Designing an antibody Fv against the B5 domain of phenylalanine--tRNA ligase

Target, the B5 domain of the Mycoplasmoides gallisepticum phenylalanine--tRNA ligase beta subunit: EYHQQVKVNYDKIRSLLGSMNYLPDAMIQKSLTDLGFLVEDDLVYVPSYRNDIYNWQDLVEELLKILNINLFQP

Starting Fv: VH: EVQLVESGGGLVQPGRSLTLSCGASGFTLSKYTMHWVRQAPGKGLEWVSGIIPILDLPGYADSVKGRFIISRDNAKNSLYLHMRSLTAEDTALYYCAKDGGFYPLSDAPLEYWGQGTLVTVSS VL: QSVLTQPPSVSAAPGQKVAISCSGSTSNIGSYGVSWYQQFPGTAPKLLLYDNNKRPSGIPDRFSGSKSGTSATLGITGLQTGDEAVYFCSTPDKKDVQQLFGGGTKLTVL

The predicted pose of the binder on its target:
Amino acid sequence: EYHQQVKVNYDKIRSLLGSMNYLPDAMIQKSLTDLGFLVEDDLVYVPSYRNDIYNWQDLVEELLKILNINLFQP
Amino acid sequence: EVQLVESGGGLVQPGRSLTLSCGASGFTLSKYTMHWVRQAPGKGLEWVSGIIPILDLPGYADSVKGRFIISRDNAKNSLYLHMRSLTAEDTALYYCAKDGGFYPLSDAPLEYWGQGTLVTVSS
Amino acid sequence: QSVLTQPPSVSAAPGQKVAISCSGSTSNIGSYGVSWYQQFPGTAPKLLLYDNNKRPSGIPDRFSGSKSGTSATLGITGLQTGDEAVYFCSTPDKKDVQQLFGGGTKLTVL
């Protein structure tokens, strides 16, 4: 069950993840879906068991864990 | 020396399946985005499918979604295109191409191309 | 639909110059670098330019490129008969895993 929705901006997510700019929306969306979120376009629904996710920046922290920022080396 | 060698093309009937292979040498295939690009006789280039190393995230052209599956075998350093429900519109020379990018966030071009394998879909 | 548009053909005399355009949208050319490919009959495409204007080793500087907004241009000066080929522009799209190609421009050197 989902208790919150968070609106995201994929350009801002790419920007916060660093200088590597080619990260298609589909890859961000698949990463979030793999983490248990429901993704519909730019709306991300937070599972009720995730009490630590309130905003898009929390989602970026989760993305950093799964994407391992070292794999985006220049 | 980077080399890409496609194989598995041939004449097939409409509605049938075919698997194309691309053997890679001179680089580790799993570290780069890889692509299939096709060219129908007398026509331009049409991107068919690609696979990004992180998450093995595939992409497909609308014309092949649901019918084609891209995959790779890291132990064999090979890329595959599994094609189902073939139609005459799939007749083309199929190229395997290596993206120059080390990771999915690369603006790098398709640096290396194979010579292609011909698929003909005809009754 | 993200369709890269190129003129179907261009021509010019040896020694002259030509420009080949490629029009796209904000999600492709407007967001990413453009690459250009040269293809002679019966051969695989060959990378000519990348990241709008960078030349791989072995490509002479009479091949040049530029981008403005959602349009890119390949320029060729000092045309030679050996430049007769089809030229394709290409760029990714930021929404999905894909690599877009233009329809190709046939260059004839008269």

At the starting site, heavy-chain CDR-H2 lays aliphatic side chains against target Pro24, Met27, Lys30, Ser31 and Leu71. The light chain meets target Tyr22, Asp11 and the backbone of Asp25 and Ala26. Numbering is sequential along each chain, and residues without a chain label belong to the target. All structures and effects on binding are computed, not measured. Each trial mutates the best design so far, the incumbent.

1. The first trial models heavy-chain L105R+S106T, which appears to impair binding. The original CDR-H3 residues only graze Met20, Asn21 and Tyr22, and the variant cannot be placed reliably on the target. Such faint contacts do not explain the loss.

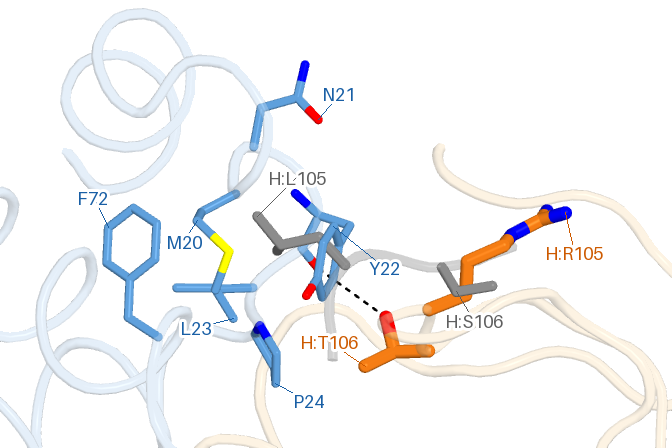
Heavy-chain L105R+S106T near Met20, Asn21 and Tyr22, with old side chains gray, new ones orange and target residues blue. Dashes in these pictures mark polar contacts in a single prediction; the description keeps to bonds found in a majority of the models.

2. Adding heavy-chain L57V + light-chain K94W should make binding weaker. Heavy-chain Leu57 rests against Met27 and Lys30, while light-chain Lys94 forms a salt bridge with Asp11. The variant's pose is uncertain, but either valine's shorter reach or the lost charge could be responsible.

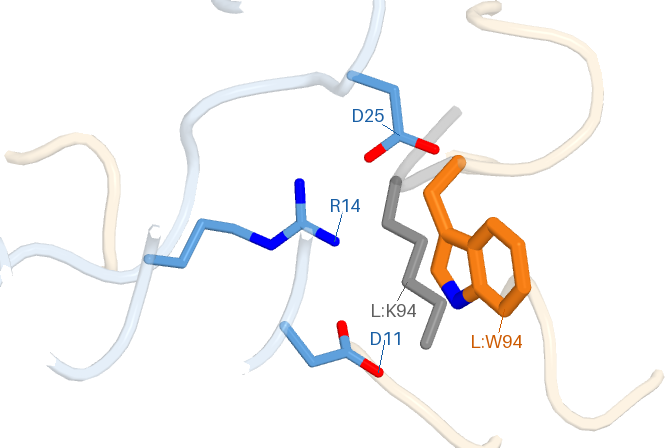
Light-chain K94W, overlaid on the earlier pose, beside Asp11, Arg14 and Asp25.

3. Modeling suggests that, with heavy-chain Y103F+L105F, the binder loses affinity. The replaced residues only brush Leu71, Met20 and Asn21. Both mutations leave nonpolar rings in CDR-H3, but without a dependable structure the cause remains open.

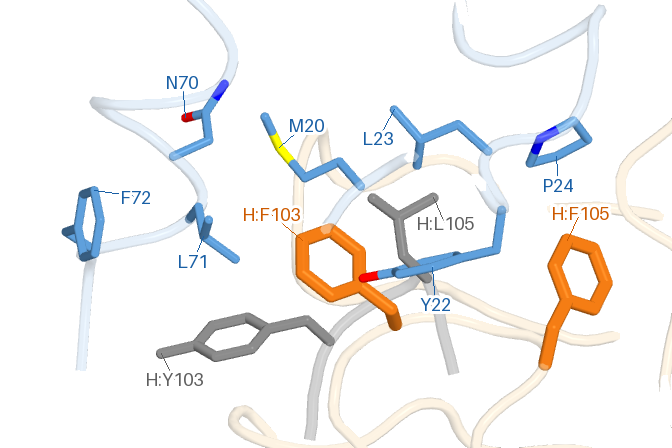
Heavy-chain Y103F+L105F near Met20, Tyr22 and Leu71.

4. Predicted binding after light-chain K94Y is tentatively reduced. No clear pose emerges, but tyrosine cannot replace lysine's salt bridge to Asp11. Together with trial 2, this suggests that the positive charge is useful despite the like charge of nearby Arg14.

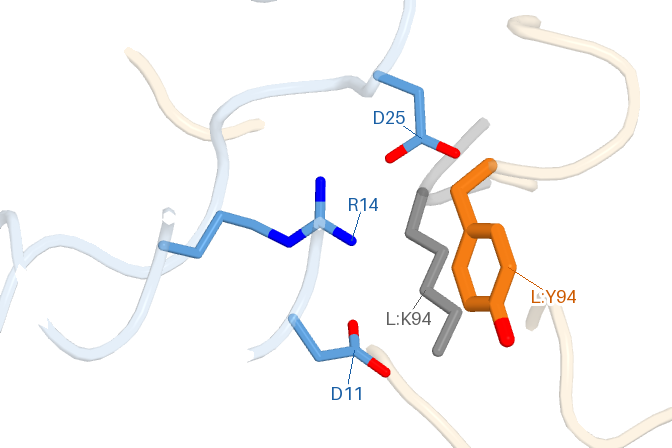
Light-chain K94Y, overlaid on the earlier pose, beside Asp11, Arg14 and Asp25.

5. Heavy-chain L55W+S106V + light-chain Y32E+V97T is evaluated next, and the prediction is unfavorable. Heavy-chain Leu55 lies against Ser31 and light-chain Tyr32 against Tyr22; the other two hardly reach the target. Crowding by tryptophan or lost aromatic packing is plausible, though the new arrangement is unresolved.

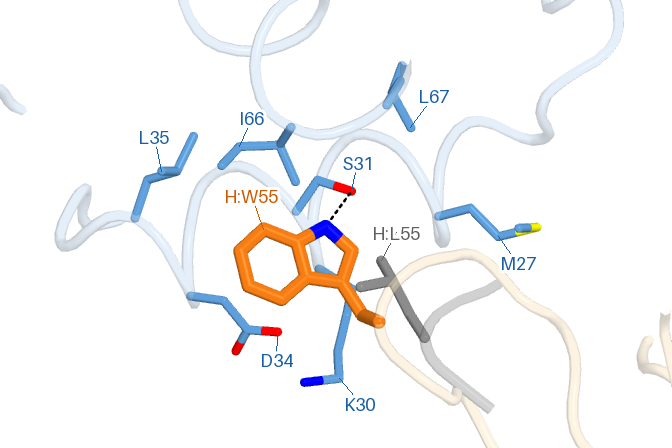
Heavy-chain L55W near Met27, Ser31 and Leu67.

6. This trial models heavy-chain L55V+P104E+D107G + light-chain D93S, which appears to enhance binding. Heavy-chain residue 55 trades Ser31 for Met27 and Lys30, and light-chain Ser93 makes a backbone hydrogen bond to Tyr22, which the aspartate only grazed. Heavy-chain Glu104 and Gly107 merely brush Asn21, yet heavy-chain Phe102 now meets Met20 and Met27, and heavy-chain Ala108 meets Tyr22. Removing proline and adding glycine may let CDR-H3 settle differently, though no mutation can be credited alone. All four carry forward.

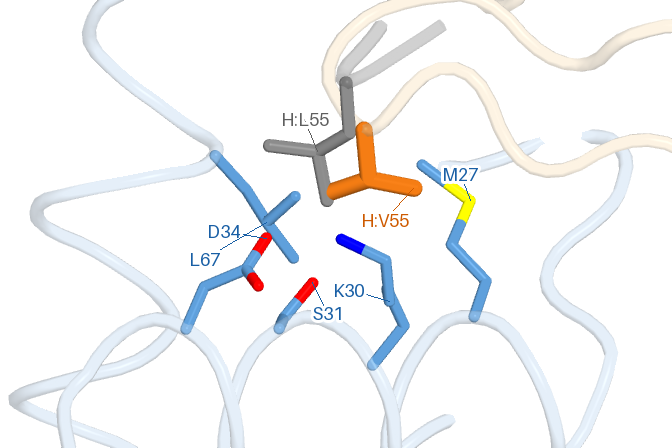
Heavy-chain L55V near Met27, Lys30 and Ser31.

7. Adding heavy-chain G101S+E104P+L105V + light-chain S93K should make binding much weaker. In the incumbent, heavy-chain Gly101 and Leu105 make backbone hydrogen bonds to Asn21, as light-chain Ser93 does to Tyr22. The variant has no reliable pose. All three heavy-chain mutations restrict backbone freedom, which may disturb that bonding.

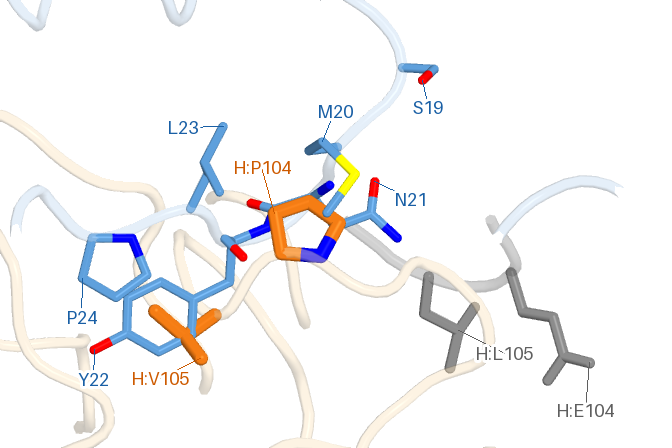
Heavy-chain E104P+L105V, overlaid on the earlier pose, near Ser19, Asn21 and Tyr22.

8. Modeling suggests that, with heavy-chain I54L+L105Y + light-chain Y32D+D96Q, the binder loses affinity. All four original residues engage the target, including heavy-chain Ile54 at Met27 and Leu71, and light-chain Tyr32 at Tyr22 and the Leu23 backbone. As in trial 5, an acid replaces that tyrosine, but the accompanying mutations and an uncertain pose prevent assigning blame.

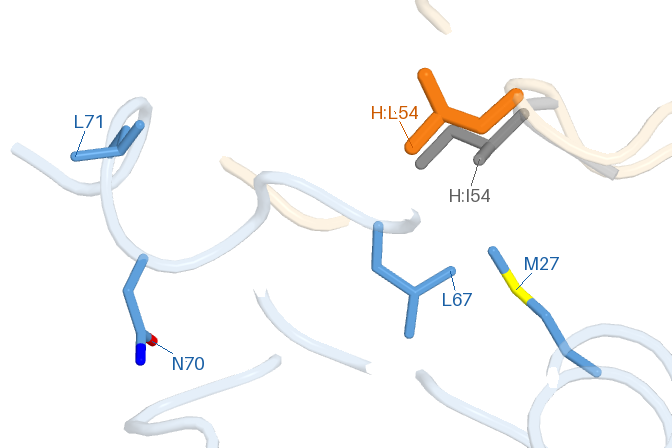
Heavy-chain I54L near Met27, Leu67 and Leu71.

9. Predicted binding after heavy-chain V55N+S106K is sharply reduced. Heavy-chain Val55 sits against Met27 and Lys30, whereas heavy-chain Ser106 scarcely reaches Asn21. The new contacts are unknown, but a polar amide may suit the methionine surface poorly, and the lysine could also contribute.

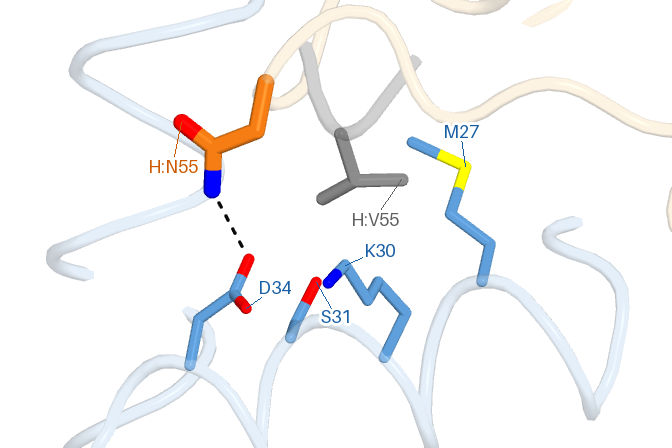
Heavy-chain V55N near Met27, Lys30 and Ser31.

10. For heavy-chain I54P+A108V, the computed call is favorable. Proline keeps isoleucine's contact with Met27 and exchanges Leu71 for Leu67, while valine gives up alanine's contact with Tyr22. Heavy-chain Val55 loses Lys30, but heavy-chain Phe102 gains Leu23 and Leu67, and heavy-chain Tyr103 hydrogen-bonds to the Leu67 backbone. The benefit may therefore be indirect, through better seating of CDR-H3. Both mutations are kept.

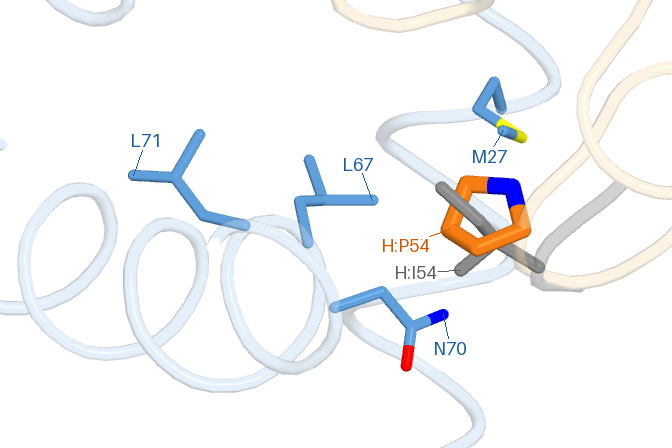
Heavy-chain I54P near Met27, Leu67 and Leu71.

11. Modeled here is heavy-chain I52F+L57Y+L105F + light-chain Y32W, which appears to impair binding severely. In the heavy chain, residue 52 loses Tyr22 and Pro24, residue 57 loses Ala26 and Met27, and residue 105 leaves Ser19. Light-chain Trp32 adds Arg14 and Asn21, but heavy-chain Pro54 and Phe102 both lose Leu67. The larger rings seem to disrupt a close fit.

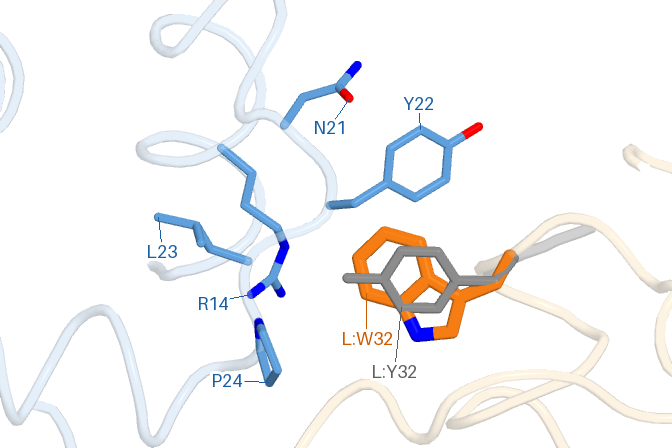
Light-chain Y32W near Arg14, Asn21 and Tyr22.

12. Adding heavy-chain I52T + light-chain S93I should make binding far weaker. Heavy-chain Ile52 spans Tyr22, Pro24 and Met27, and light-chain Ser93 makes its backbone hydrogen bond to Tyr22. No trustworthy pose results. Threonine may cover the nonpolar patch less well, or isoleucine may crowd the serine's place.

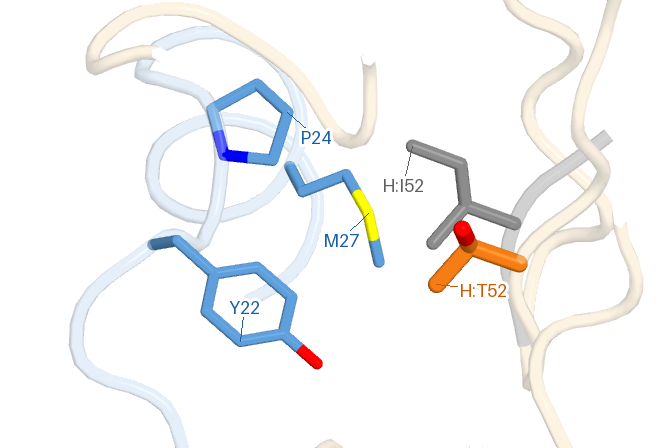
Heavy-chain I52T near Tyr22, Pro24 and Met27.

13. Modeling suggests that, with heavy-chain L105R + light-chain D96E, the binder gains affinity. Arginine lies against Ser19 as leucine did, glutamate preserves the backbone hydrogen bond to Tyr22, and heavy-chain Tyr103 loses its packing against Leu67. These contacts do not explain the gain. The same arginine appears in trial 1, so the partner mutation or background evidently matters. This pair joins the incumbent.

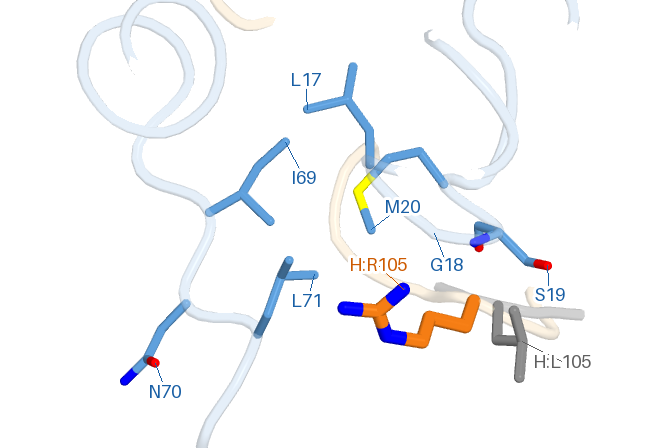
Heavy-chain L105R near Gly18, Ser19 and Met20.

14. Predicted binding after heavy-chain G101E+R105L is tentatively reduced. Glutamate, like glycine, only skims Asn21, and leucine makes fainter contact with Ser19 than arginine does. Heavy-chain Val55 gains Ile66, but heavy-chain Pro54 loses Met27 and heavy-chain Phe102 loses Leu23 and Leu67. A less buried phenylalanine may account for the decline.

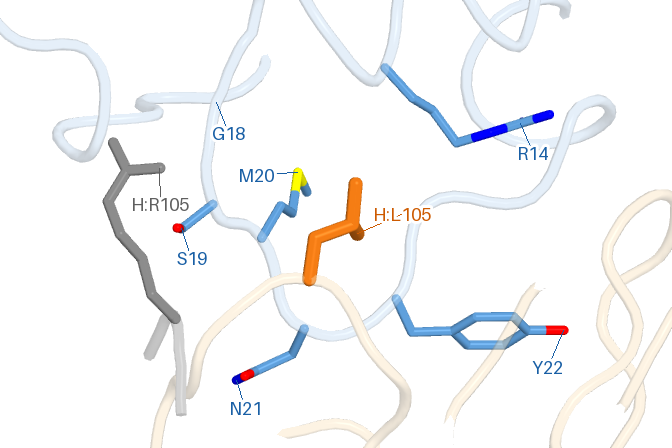
Heavy-chain R105L near Ser19 and Met20, with the earlier binder overlaid on the new pose.

15. Heavy-chain V55L is evaluated alone, and the prediction is favorable. Leucine retains Met27 and extends to Ser31 and Leu67. Heavy-chain Phe102 gains Ile69, although heavy-chain Pro54 loses Met27. The longer side chain probably fills this space better, and it is kept. This reverses one mutation from trial 6, showing that a successful combination need not be optimal at every position.

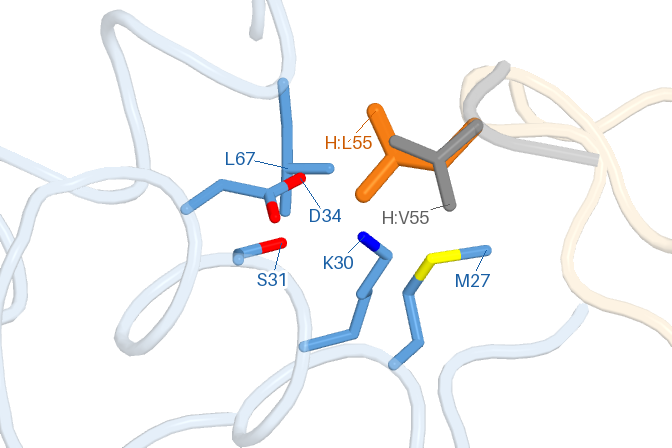
Heavy-chain V55L near Met27, Ser31 and Leu67.

16. This trial models heavy-chain G100T+Y103N, which appears to impair binding greatly. Threonine loses glycine's faint contact with Asn21, and asparagine lies against Ser19 instead of bonding to the Leu67 backbone. Heavy-chain Phe102 loses Met20 and its backbone bond with Asn21, while heavy-chain Leu55 loses Leu67. The spread of these losses suggests that CDR-H3 shifts.

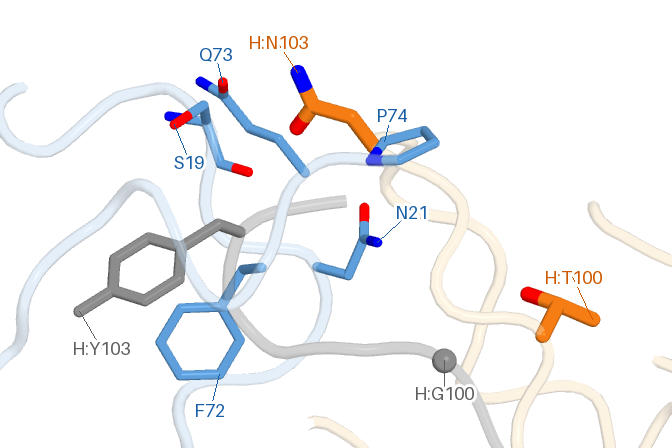
Heavy-chain G100T+Y103N near Ser19 and Asn21, with the earlier binder overlaid on the new pose.

17. Adding heavy-chain I52T+G101T+Y103H + light-chain S93K should make binding much weaker. The mutations alter residues that cover Tyr22, Pro24 and Met27 and that hydrogen-bond to Leu67 and Tyr22. The variant cannot be positioned with confidence. Each position also changes in an earlier unfavorable trial, but never alone.

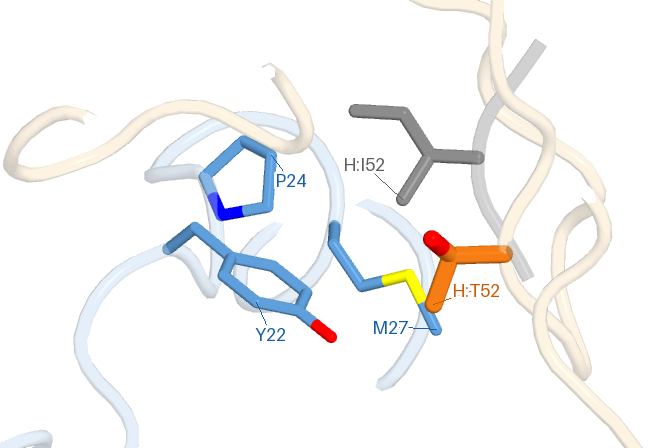
Heavy-chain I52T beside Tyr22, Pro24 and Met27.

The best design is the incumbent from trial 15, which has a confidently modeled interface and is predicted to bind far better than the start. It carries heavy-chain I54P+P104E+L105R+D107G+A108V and light-chain D93S+D96E.

Final Fv: VH: EVQLVESGGGLVQPGRSLTLSCGASGFTLSKYTMHWVRQAPGKGLEWVSGIIPPLDLPGYADSVKGRFIISRDNAKNSLYLHMRSLTAEDTALYYCAKDGGFYERSGVPLEYWGQGTLVTVSS VL: QSVLTQPPSVSAAPGQKVAISCSGSTSNIGSYGVSWYQQFPGTAPKLLLYDNNKRPSGIPDRFSGSKSGTSATLGITGLQTGDEAVYFCSTPSKKEVQQLFGGGTKLTVL

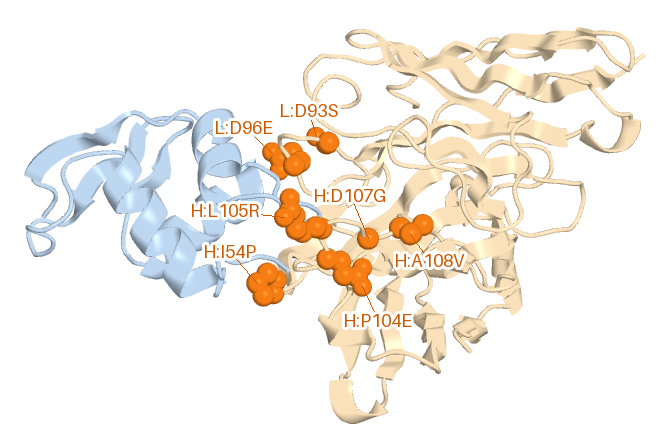
The final complex, with the target pale blue, the binder pale orange and side chains that differ from the start as orange spheres.

The predictions favor aliphatic side chains over the target surface around Met27 and Leu67, supplied by heavy-chain Ile52, Pro54, Leu55 and Leu57. In CDR-H3, they favor heavy-chain Phe102 among Met20, Leu23, Leu67 and Ile69, heavy-chain Tyr103 bonding to the Leu67 backbone, and heavy-chain Arg105, which hydrogen-bonds to Ser19 in the final model. Target Tyr22 is held by light-chain Tyr32 and Pro92 and by backbone hydrogen bonds from light-chain Ser93, Glu96 and Gln98. Light-chain Lys94 supplies the positive charge for Asp11.

The predictions disfavor large rings or polar residues at the CDR-H2 contacts, replacement of heavy-chain Gly100 or Gly101, acids at light-chain position 32, bulk at light-chain position 93 and aromatics at light-chain position 94. Only two preferences rest on single mutations: leucine over valine at heavy-chain position 55, and lysine over tyrosine at light-chain position 94. The rest are inferred from combinations and modeled contacts.